# Substitutions in an antibody Fv against a DUF2442 domain-containing protein

The surface that this antibody covered on its target, a bacterial DUF2442 domain-containing protein, had two parts. One was a set of strands displaying aliphatic side chains beside arginines. The other was a short helix of mostly small or polar residues, followed by an arginine in a loop.

Target sequence: MSSRKSTPRTSSSAGTNTFTAEPRAAGIDFTDDTLILRLADGRRLLVPLDWLPRLKNASASDRSRYELIDGGEEIRWPTLDEDLSVPGLLGLPD

Starting Fv: VH: QVQLVQSGAEVKKPGSSVKVSCKASGGSFNFADLNLSWVRQAPGQGLEWMGGIIPIIDTTNYAQKFQGRVTITADESTSTAYMELSSLRSEDTAVYYCARTTVFGSLDVWGQGTTVTVSS VL: DIQMTQSPSSVSTSVGDRVTITCRASQDVDRLVAWYQQKPGKAPKLLIYDADSLESGVPSRFSGSGSGTDFTLTISTLQPEDFATYYCQQGEYRPWTFGGGTKVDIK

Folding the sequences together gives this model.
């Protein structure tokens, strides 16, 4: 299990931990030029498809056929042979 | 469970405009994540997609047939989307539906429909 | 725009029969085809998405198949509540377009 990077730092109480889990995808959507990533913690990440050539060049059908792996820590498109690390998209260690 | 509840029936004269509302409620959801489409059905006819909205990035897409006459908006504070159709003609008489759009381009939750009658 | 040609336009049939409805897209729409059921005075109801995926809560007697341009909805054993109009819809290219519908009536 890799280390977690906490944006809100040390304010968690002993009986409650609001920042204990790896960031996880809860769902995705697309526009013509953007991947919209919804995170389980309520954040939204907009990723330009220009950064993701296999997804940019894919049909809408192939883009829609994704799997959330390890509870959403990884997103996989089997038909495109593409895998995305959710921590990696946030600039965090995998 | 997301539910979509639309405004009531409207009777309009040719040349006027109509604005139909679609309020999202029920369950635990963030309205900004709720992508919506508008679809109409003239009496005795099939279904016709008019356009849709992705509220989180405020992006709309319109079928070319309606470009220039239709405006789709969303108000996150009231969890309500709107479709306004201007320069109404008798051919615009239809039931107008809002529906949730999935990543598959399918429409999995539908409003009850709003009957708009355009009579001269 | 993608034309979705649905056939037949109507079918008269009996409870217990197998019903097959076809839909042809004017261009390759991969697998992004949905099927809807609509009863008079009601909104459409999603049955099948992504060509062959059954929507939650839809009975398993409904199935979909196809890819590319040719798609099929099958009702394996028709029930009394299945008399309705059925529509296909492609979701690959905007504007999303629907077939003309197939009315399934009691014989």
């Amino acid at each position: 299990m890799s280390s977690r990077k906490s944006t809100p730092r040390t304010s968690s109480s002993a009986g409650t931990n609001t920042f204990t889990a790896e960031p996880r995808a809860a769902g995705i959507d697309f526009t013509d030029d953007t991947l919209i990533l919804r995170l389980a913690d309520g954040r939204r990440l907009l990723v330009p498809l220009d950064w993701l050539p296999r997804l940019k060049n894919a049909s809408a059908s192939d883009r829609s056929r994704y799997e959330l792996i390890d509870g959403g820590e990884e997103i996989r498109w089997p038909t495109l042979d593409e895998d995305l690390s959710v921590p990696g998209l946030l600039g965090l260690p995998d | 469970q997301v539910q979509l509840v639309q405004s009531g029936a409207e009777v309009k004269k040719p040349g006027s405009s109509v604005k139909v509302s679609c309020k999202a409620s029920g369950g635990s959801f963030n309205f900004a994540d709720l992508n919506l489409s508008w679809v109409r059905q003239a009496p005795g006819q099939g279904l016709e997609w008019m356009g849709g909205i992705i509220p989180i990035i405020d992006t709309t897409n319109y079928a070319q047939k309606f470009q220039g006459r239709v405006t789709i908006t969303a108000d996150e504070s009231t969890s309500t989307a709107y479709m306004e159709l201007s320069s109404l003609r008798s051919e615009d008489t239809a039931v107008y539906y809002c529906a949730r759009t999935t990543v598959f381009g399918s429409l999995d939750v539908w409003g009850q429909g709003t009957t708009v009658t355009v009579s001269s | 725009d993608i034309q979705m040609t649905q056939s037949p336009s109507s079918v008269s049939t009996s409870v217990g029969d197998r019903v097959t409805i076809t839909c042809r897209a004017s261009q390759d729409v991969d697998r992004l085809v949905a099927w809807y059921q609509q009863k008079p005075g009601k909104a459409p109801k999603l049955l099948i998405y992504d060509a062959d995926s059954l929507e939650s809560g839809v009975p398993s007697r409904f199935s979909g198949s196809g890819s590319g341009t040719d798609f099929t909805l099958t009702i394996s054993t028709l029930q009394p509540e299945d008399f309705a109009t059925y529509y296909c819809q492609q979701g690959e290219y905007r504007p999303w377009t629907f077939g003309g519908g197939t009315k399934v009536d009691i014989k």

All structures and outcomes here were computed rather than measured, so every statement about binding is a prediction from a modeled interface.

Antibody residues are marked HC (heavy chain) or LC (light chain) and numbered sequentially along each chain; unmarked residues belong to the target. Initially, HC lay mainly over the strands, around Ile36, Arg38, Arg44 and Leu46, while LC covered the helix at Ala60 and Ser61 and reached Arg65 and Asp32. Each round was built on and compared with the incumbent, the best design so far.

## Round 1: HC p.Asn30Leu + HC p.Asp33Tyr

These CDR-H1 substitutions were predicted to diminish binding sharply. HC Asn30 had only grazed Arg44, but HC Asp33 had formed a salt bridge with it and rested against Arg38. The variant could not be placed reliably, leaving its contacts unknown. Removing a negative charge beside these arginines was a plausible cause, though not an isolated one.

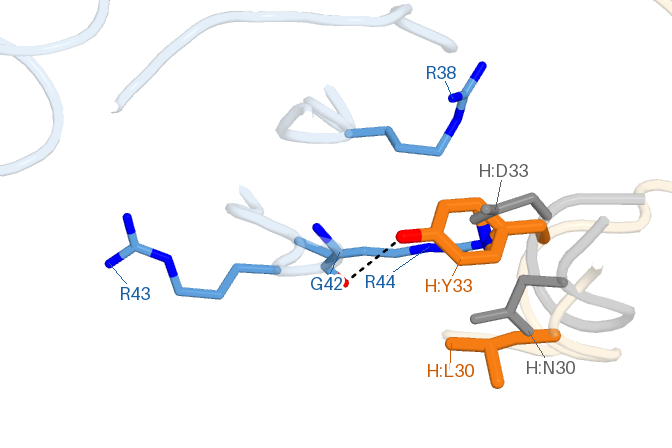
HC p.Asn30Leu + HC p.Asp33Tyr near Arg38 and Arg44, with old side chains gray, new ones orange and target residues blue. Here and below, any dashes link polar atoms that lie close in one sampled model; the text counts only contacts that most of the models share.

## Round 2: HC p.Ile57Val + LC p.Ser53Arg

This pair brought a large predicted gain and became the incumbent. In CDR-H2, HC Ile57 had touched Thr31 and Leu46. The shorter valine kept Leu46, while HC Ile54 took over the contact with Thr31. LC position 53, in CDR-L2, made no lasting contact as serine or arginine. The modest repacking did not explain so large an effect, and neither substitution could be credited alone.

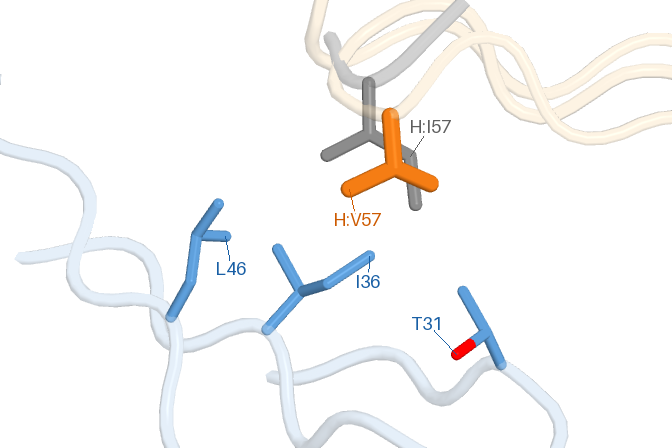
HC p.Ile57Val with Thr31, Ile36 and Leu46.

## Round 3: LC p.Leu32Tyr

A large predicted loss followed this substitution in CDR-L1. LC Leu32 had nestled against Ala60 and Ser61, and with tyrosine the model found no dependable binding arrangement. A long, rigid aromatic side chain may have been too bulky so close to the helix.

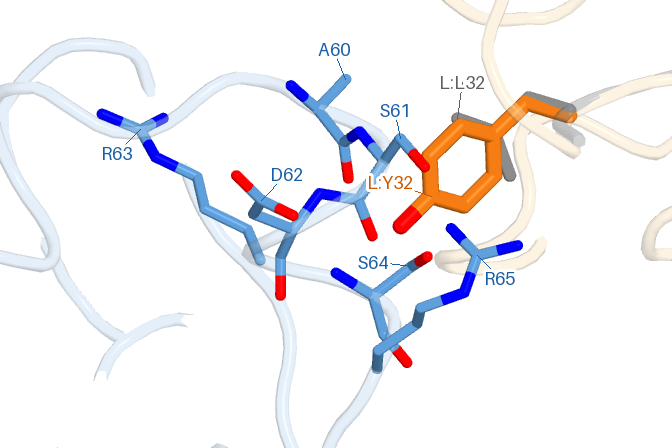
LC p.Leu32Tyr, overlaid on the earlier design's pose, beside the stretch from Ala60 to Arg65.

## Round 4: HC p.Asp33Gln + LC p.Arg94Lys

Together, these were predicted to diminish binding. HC Gln33 hydrogen-bonded to Arg44 and the Gly42 backbone, but lacked the aspartate's salt bridge and its contact with Arg38. In CDR-L3, LC Lys94 failed to keep the arginine's salt bridge with Asp32, despite having the same charge. Nearby HC contacts also rearranged. Neutral hydrogen bonds apparently did not make up for the lost charge pairs.

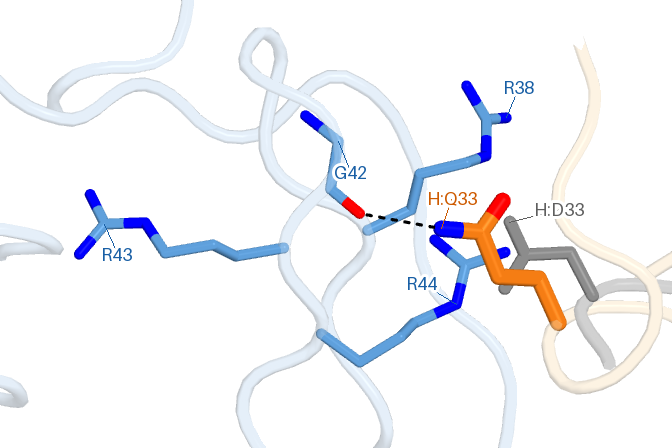
HC p.Asp33Gln with Arg38, Gly42, Arg43 and Arg44.

## Round 5: HC p.Asp33Tyr + HC p.Ile54Met + LC p.Asp30Arg

The predicted loss from this trio was large. HC Tyr33 lay against Arg38 and Arg44 without a salt bridge. In CDR-L1, LC Arg30 still touched Ser61 but gave up the hydrogen bond to it and the salt bridge with Arg65 that the incumbent's aspartate had made. HC Met54 spread from Thr31 onto Asp29 and Phe30. Removing acids that faced target arginines probably outweighed any benefit from the wider packing.

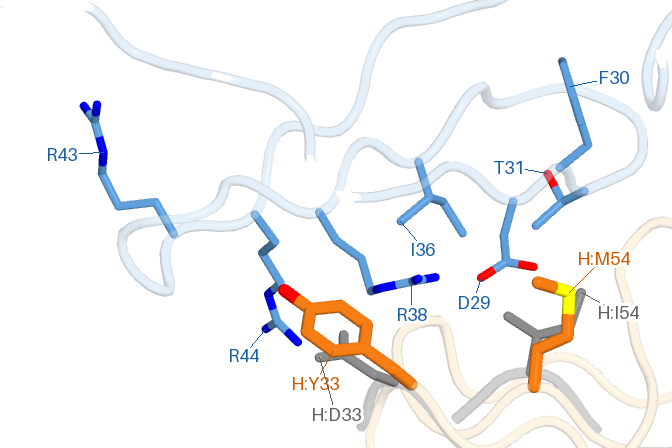
HC p.Asp33Tyr + HC p.Ile54Met near Asp29, Phe30, Thr31, Arg38 and Arg44.

## Round 6: HC p.Gly105His

This CDR-H3 substitution was predicted to boost binding and was carried forward. The glycine had made no stable contact, and the histidine just brushed Ala60. LC Glu92 gained a hydrogen bond to the Ala60 backbone, although LC Arg53 came near the like-charged Arg65. With so little direct contact, the benefit may have been indirect, perhaps because replacing glycine restrained the loop.

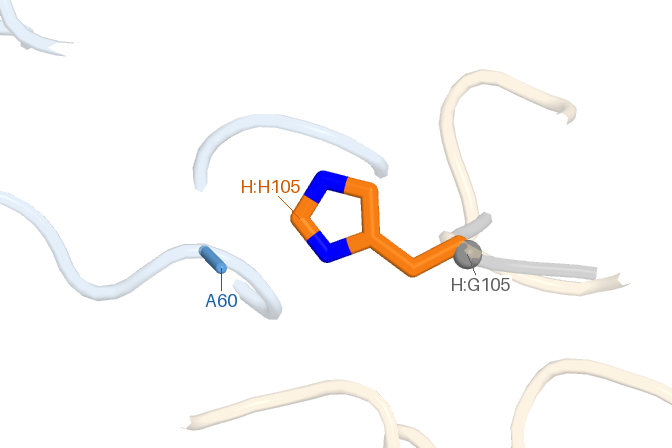
HC p.Gly105His beside Ala60.

## Round 7: HC p.Asp33Arg + LC p.Asp30Gln + LC p.Glu92His

Binding was predicted to diminish greatly with this combination, and no trustworthy complex emerged. HC Asp33 had paired with Arg44, LC Asp30 with Arg65, and LC Glu92, in CDR-L3, had hydrogen-bonded to the backbone of Ala60 and Ser61. Losing these acids, and adding a positive charge where the target presented arginines, likely undermined both parts of the interface.

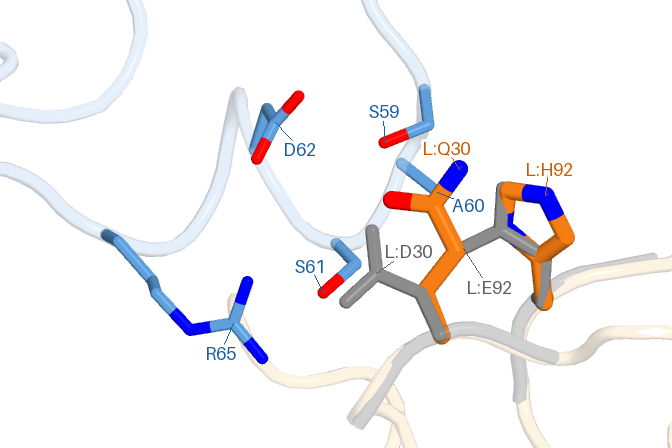
LC p.Asp30Gln + LC p.Glu92His, overlaid on the earlier design's pose, near Ser59, Ala60, Ser61, Asp62 and Arg65.

## Round 8: HC p.Asn35Thr + HC p.Phe104Ile

The result was a predicted loss, although both positions kept their partners. HC Thr35, in CDR-H1, still hydrogen-bonded to Asp29, and HC Ile104, in CDR-H3, still leaned on Ser64. However, LC Arg31 lost its packing against Arg65, and LC Glu92 its bond to the Ala60 backbone. The smaller side chains may have altered how the antibody sat on the helix.

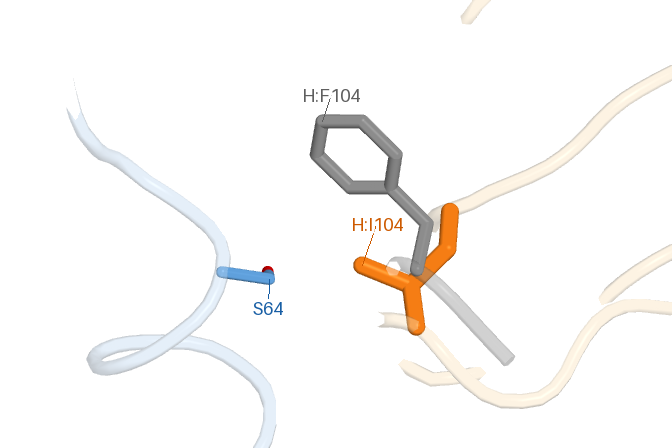
HC p.Phe104Ile beside Ser64.

## Round 9: HC p.Ile54Phe

Phenylalanine at this CDR-H2 position was predicted to diminish binding. The isoleucine had touched Thr31, whereas the ring found no steady partner and the antibody shifted. HC Asp33 gained a salt bridge with Arg38, and HC Ile56 moved from Arg44 toward Gly27 and Ile28. Meanwhile, HC Asn35 lost Asp29 and HC Val57 lost Leu46. In these surroundings, the ring seemed hard to accommodate.

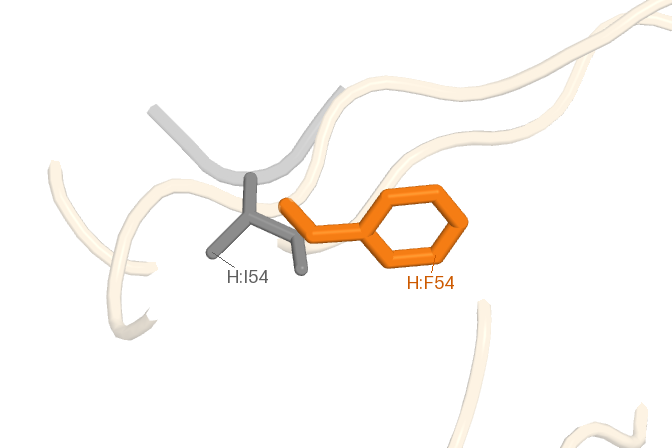
HC p.Ile54Phe, with the old binder overlaid on the new pose and no target residue near enough to draw.

## Round 10: HC p.Asp33Ser + LC p.Glu92Asp + LC p.Arg94Leu

These substitutions produced a large predicted loss, and the variant's placement was too uncertain to read contacts from. Serine and leucine removed the charges that had paired with Arg44 and Asp32, respectively. LC Asp92 kept its charge but may have been too short to reach the helix backbone. Their separate effects remained unknown.

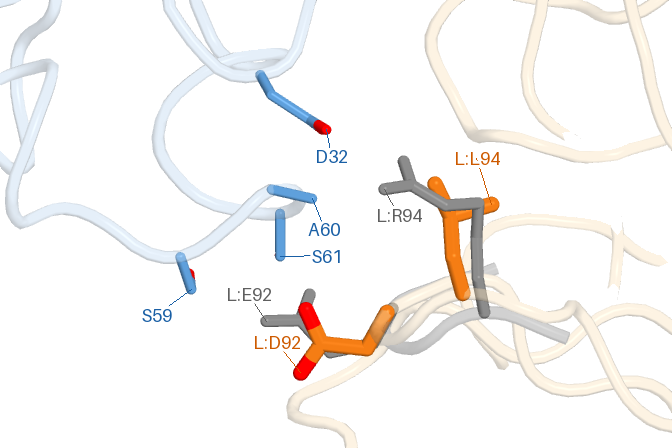
LC p.Glu92Asp + LC p.Arg94Leu near Asp32, Ser59, Ala60 and Ser61.

## Round 11: HC p.Thr59Ala + HC p.Val103Asn

Predicted binding was essentially unchanged, and the incumbent stayed. In CDR-H3, HC Val103 had packed against Phe30 and Ser64; asparagine instead hydrogen-bonded to the Ser64 backbone. In CDR-H2, HC Ala59 skimmed Thr31, where the threonine had made no regular contact.

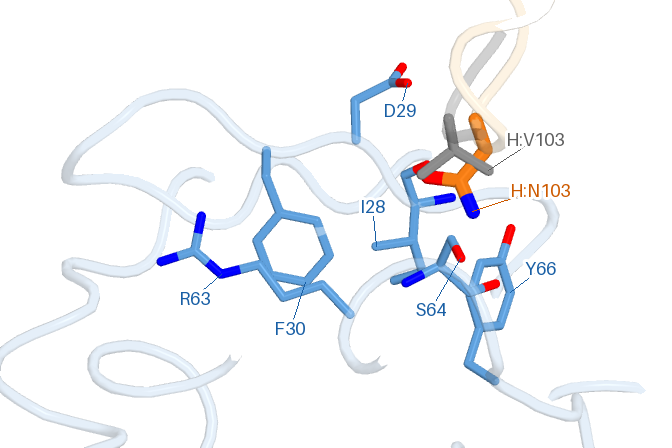
HC p.Val103Asn near Phe30, Ser64 and Tyr66.

## Round 12: HC p.Val103Asn

Alone, this substitution was also predicted to leave binding about level, and it was not kept. The asparagine again exchanged the valine's packing for a hydrogen bond to the Ser64 backbone, apparently an even trade. By comparison, HC p.Thr59Ala had added little in the previous round.

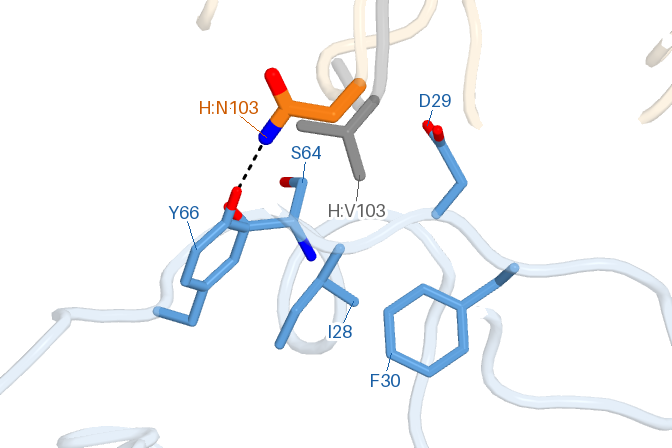
HC p.Val103Asn with Ile28, Asp29, Phe30, Ser64 and Tyr66.

## Round 13: LC p.Arg31Lys + LC p.Leu32Ile

This chemically conservative CDR-L1 pair gave a large predicted loss. LC Lys31 stayed against the like-charged Arg65, and LC Ile32 against Ala60 and Ser61. Yet LC Glu92 lost its packing on Ala60 and its hydrogen bond to the Ser61 backbone. A small change of shape, possibly isoleucine's branching near the main chain, may have dislodged the glutamate.

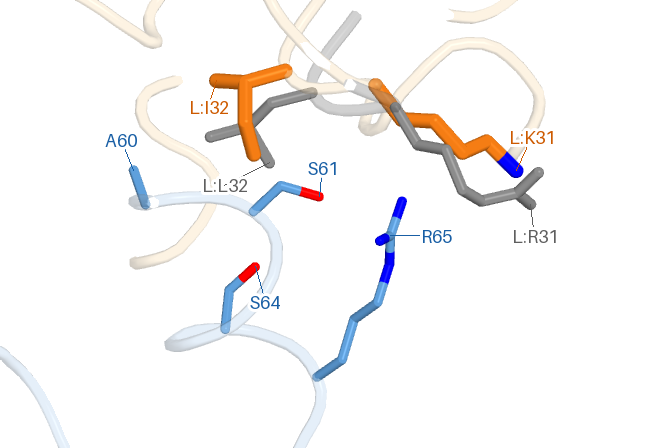
LC p.Arg31Lys + LC p.Leu32Ile near Ala60, Ser61, Ser64 and Arg65.

## Round 14: HC p.Ala32Leu + HC p.Ile54Phe + HC p.Thr59Ala

The trio was predicted to boost binding and became the incumbent. HC Phe54 now lay against Phe30 as well as the isoleucine's partner, Thr31. HC Ala59 lightly touched Thr31, while HC position 32, in CDR-H1, had no persistent contact before or after. LC Glu92 let go of Ala60, and LC Arg53 no longer lay near Arg65.

The same phenylalanine had brought a predicted loss in round 9. Its companions may have made room for the ring or reshaped the loops, but no single substitution could claim the gain.

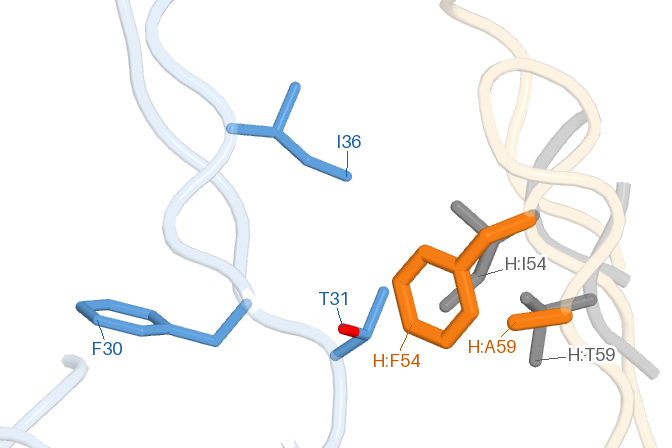
HC p.Ile54Phe + HC p.Thr59Ala near Phe30, Thr31 and Ile36.

## Round 15: LC p.Leu32Ser + LC p.Glu92Phe

These substitutions were predicted to diminish binding steeply. LC Ser32 barely reached Ala60 and Ser61, which the leucine had covered. LC Phe92 rested on Ser59, without the glutamate's hydrogen bonds to Ser61. LC Asp30 also turned toward Ser59, losing its salt bridge with Arg65. New contacts between HC Val103 and Ser64 evidently did not compensate.

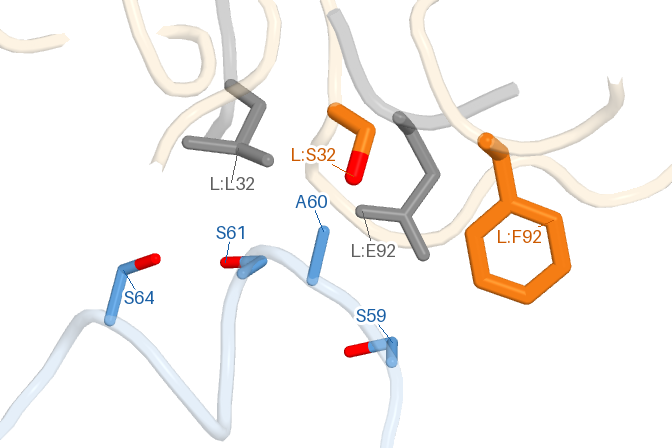
LC p.Leu32Ser + LC p.Glu92Phe near Ser59, Ala60, Ser61 and Ser64.

## Round 16: LC p.Glu92Phe

By itself, this substitution also caused a large predicted loss. The phenylalanine again settled against Ser59, unable to accept the hydrogen bonds from Ser61 that had held the glutamate. This suggested that the polar attachment to the helix mattered more than added hydrophobic bulk, and it left the cost of LC p.Leu32Ser unresolved.

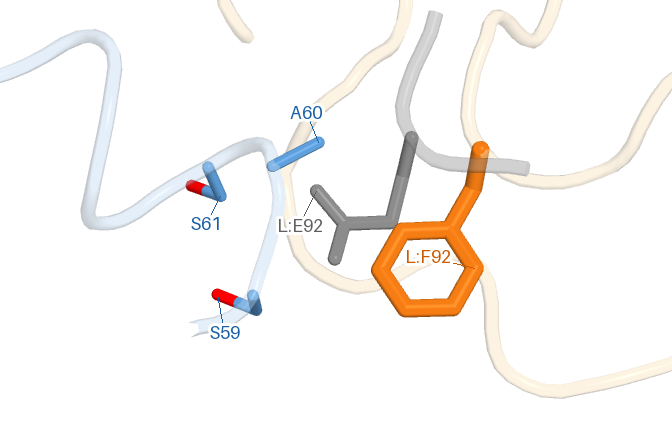
LC p.Glu92Phe with Ser59, Ala60 and Ser61.

## The final design

The round 14 design was the best overall, with a confidently modeled interface and a large predicted gain over the start. It carried HC p.Ala32Leu + HC p.Ile54Phe + HC p.Ile57Val + HC p.Thr59Ala + HC p.Gly105His + LC p.Ser53Arg.

Final Fv: VH: QVQLVQSGAEVKKPGSSVKVSCKASGGSFNFLDLNLSWVRQAPGQGLEWMGGIFPIVDATNYAQKFQGRVTITADESTSTAYMELSSLRSEDTAVYYCARTTVFHSLDVWGQGTTVTVSS VL: DIQMTQSPSSVSTSVGDRVTITCRASQDVDRLVAWYQQKPGKAPKLLIYDADRLESGVPSRFSGSGSGTDFTLTISTLQPEDFATYYCQQGEYRPWTFGGGTKVDIK

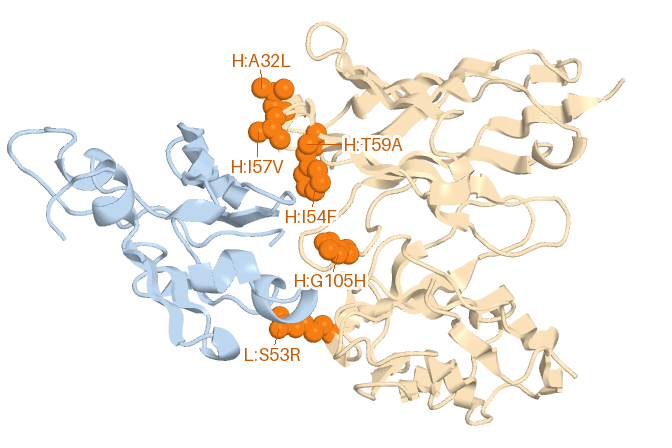
The final complex, with the target pale blue, the binder pale orange and side chains that differ from the start as orange spheres.

## What this target wants from a binder

At the helix, the predictions favored glutamate at LC 92, hydrogen-bonded to Ser61, and leucine at LC 32 against Ala60 and Ser61. An aromatic replacement at either position was enough for a large predicted loss.

They also favored complementary charges: HC Asp33 facing Arg44, LC Asp30 and LC Asp50 facing Arg65, and LC Arg94 facing Asp32. Every variant that replaced one of these had weaker predicted binding, though always alongside other substitutions, and LC Asp50 was never varied.

Over the strands, the favored design placed hydrophobic side chains at HC 54, 56 and 57, covering Phe30, Thr31, Ile36 and Leu46, with HC Asn35 bonded to Asp29. Phenylalanine at HC 54 was favored only together with HC Leu32 and HC Ala59. In CDR-H3, histidine was preferred to glycine at HC 105, HC 103 accepted valine or asparagine, and HC Phe104 remained against Ser64.

Overall, the predictions favored adjusting residues around the polar anchors, while avoiding broken salt bridges, aromatic bulk at LC 32 or LC 92, and the assumption that a conservative substitution near the helix is harmless.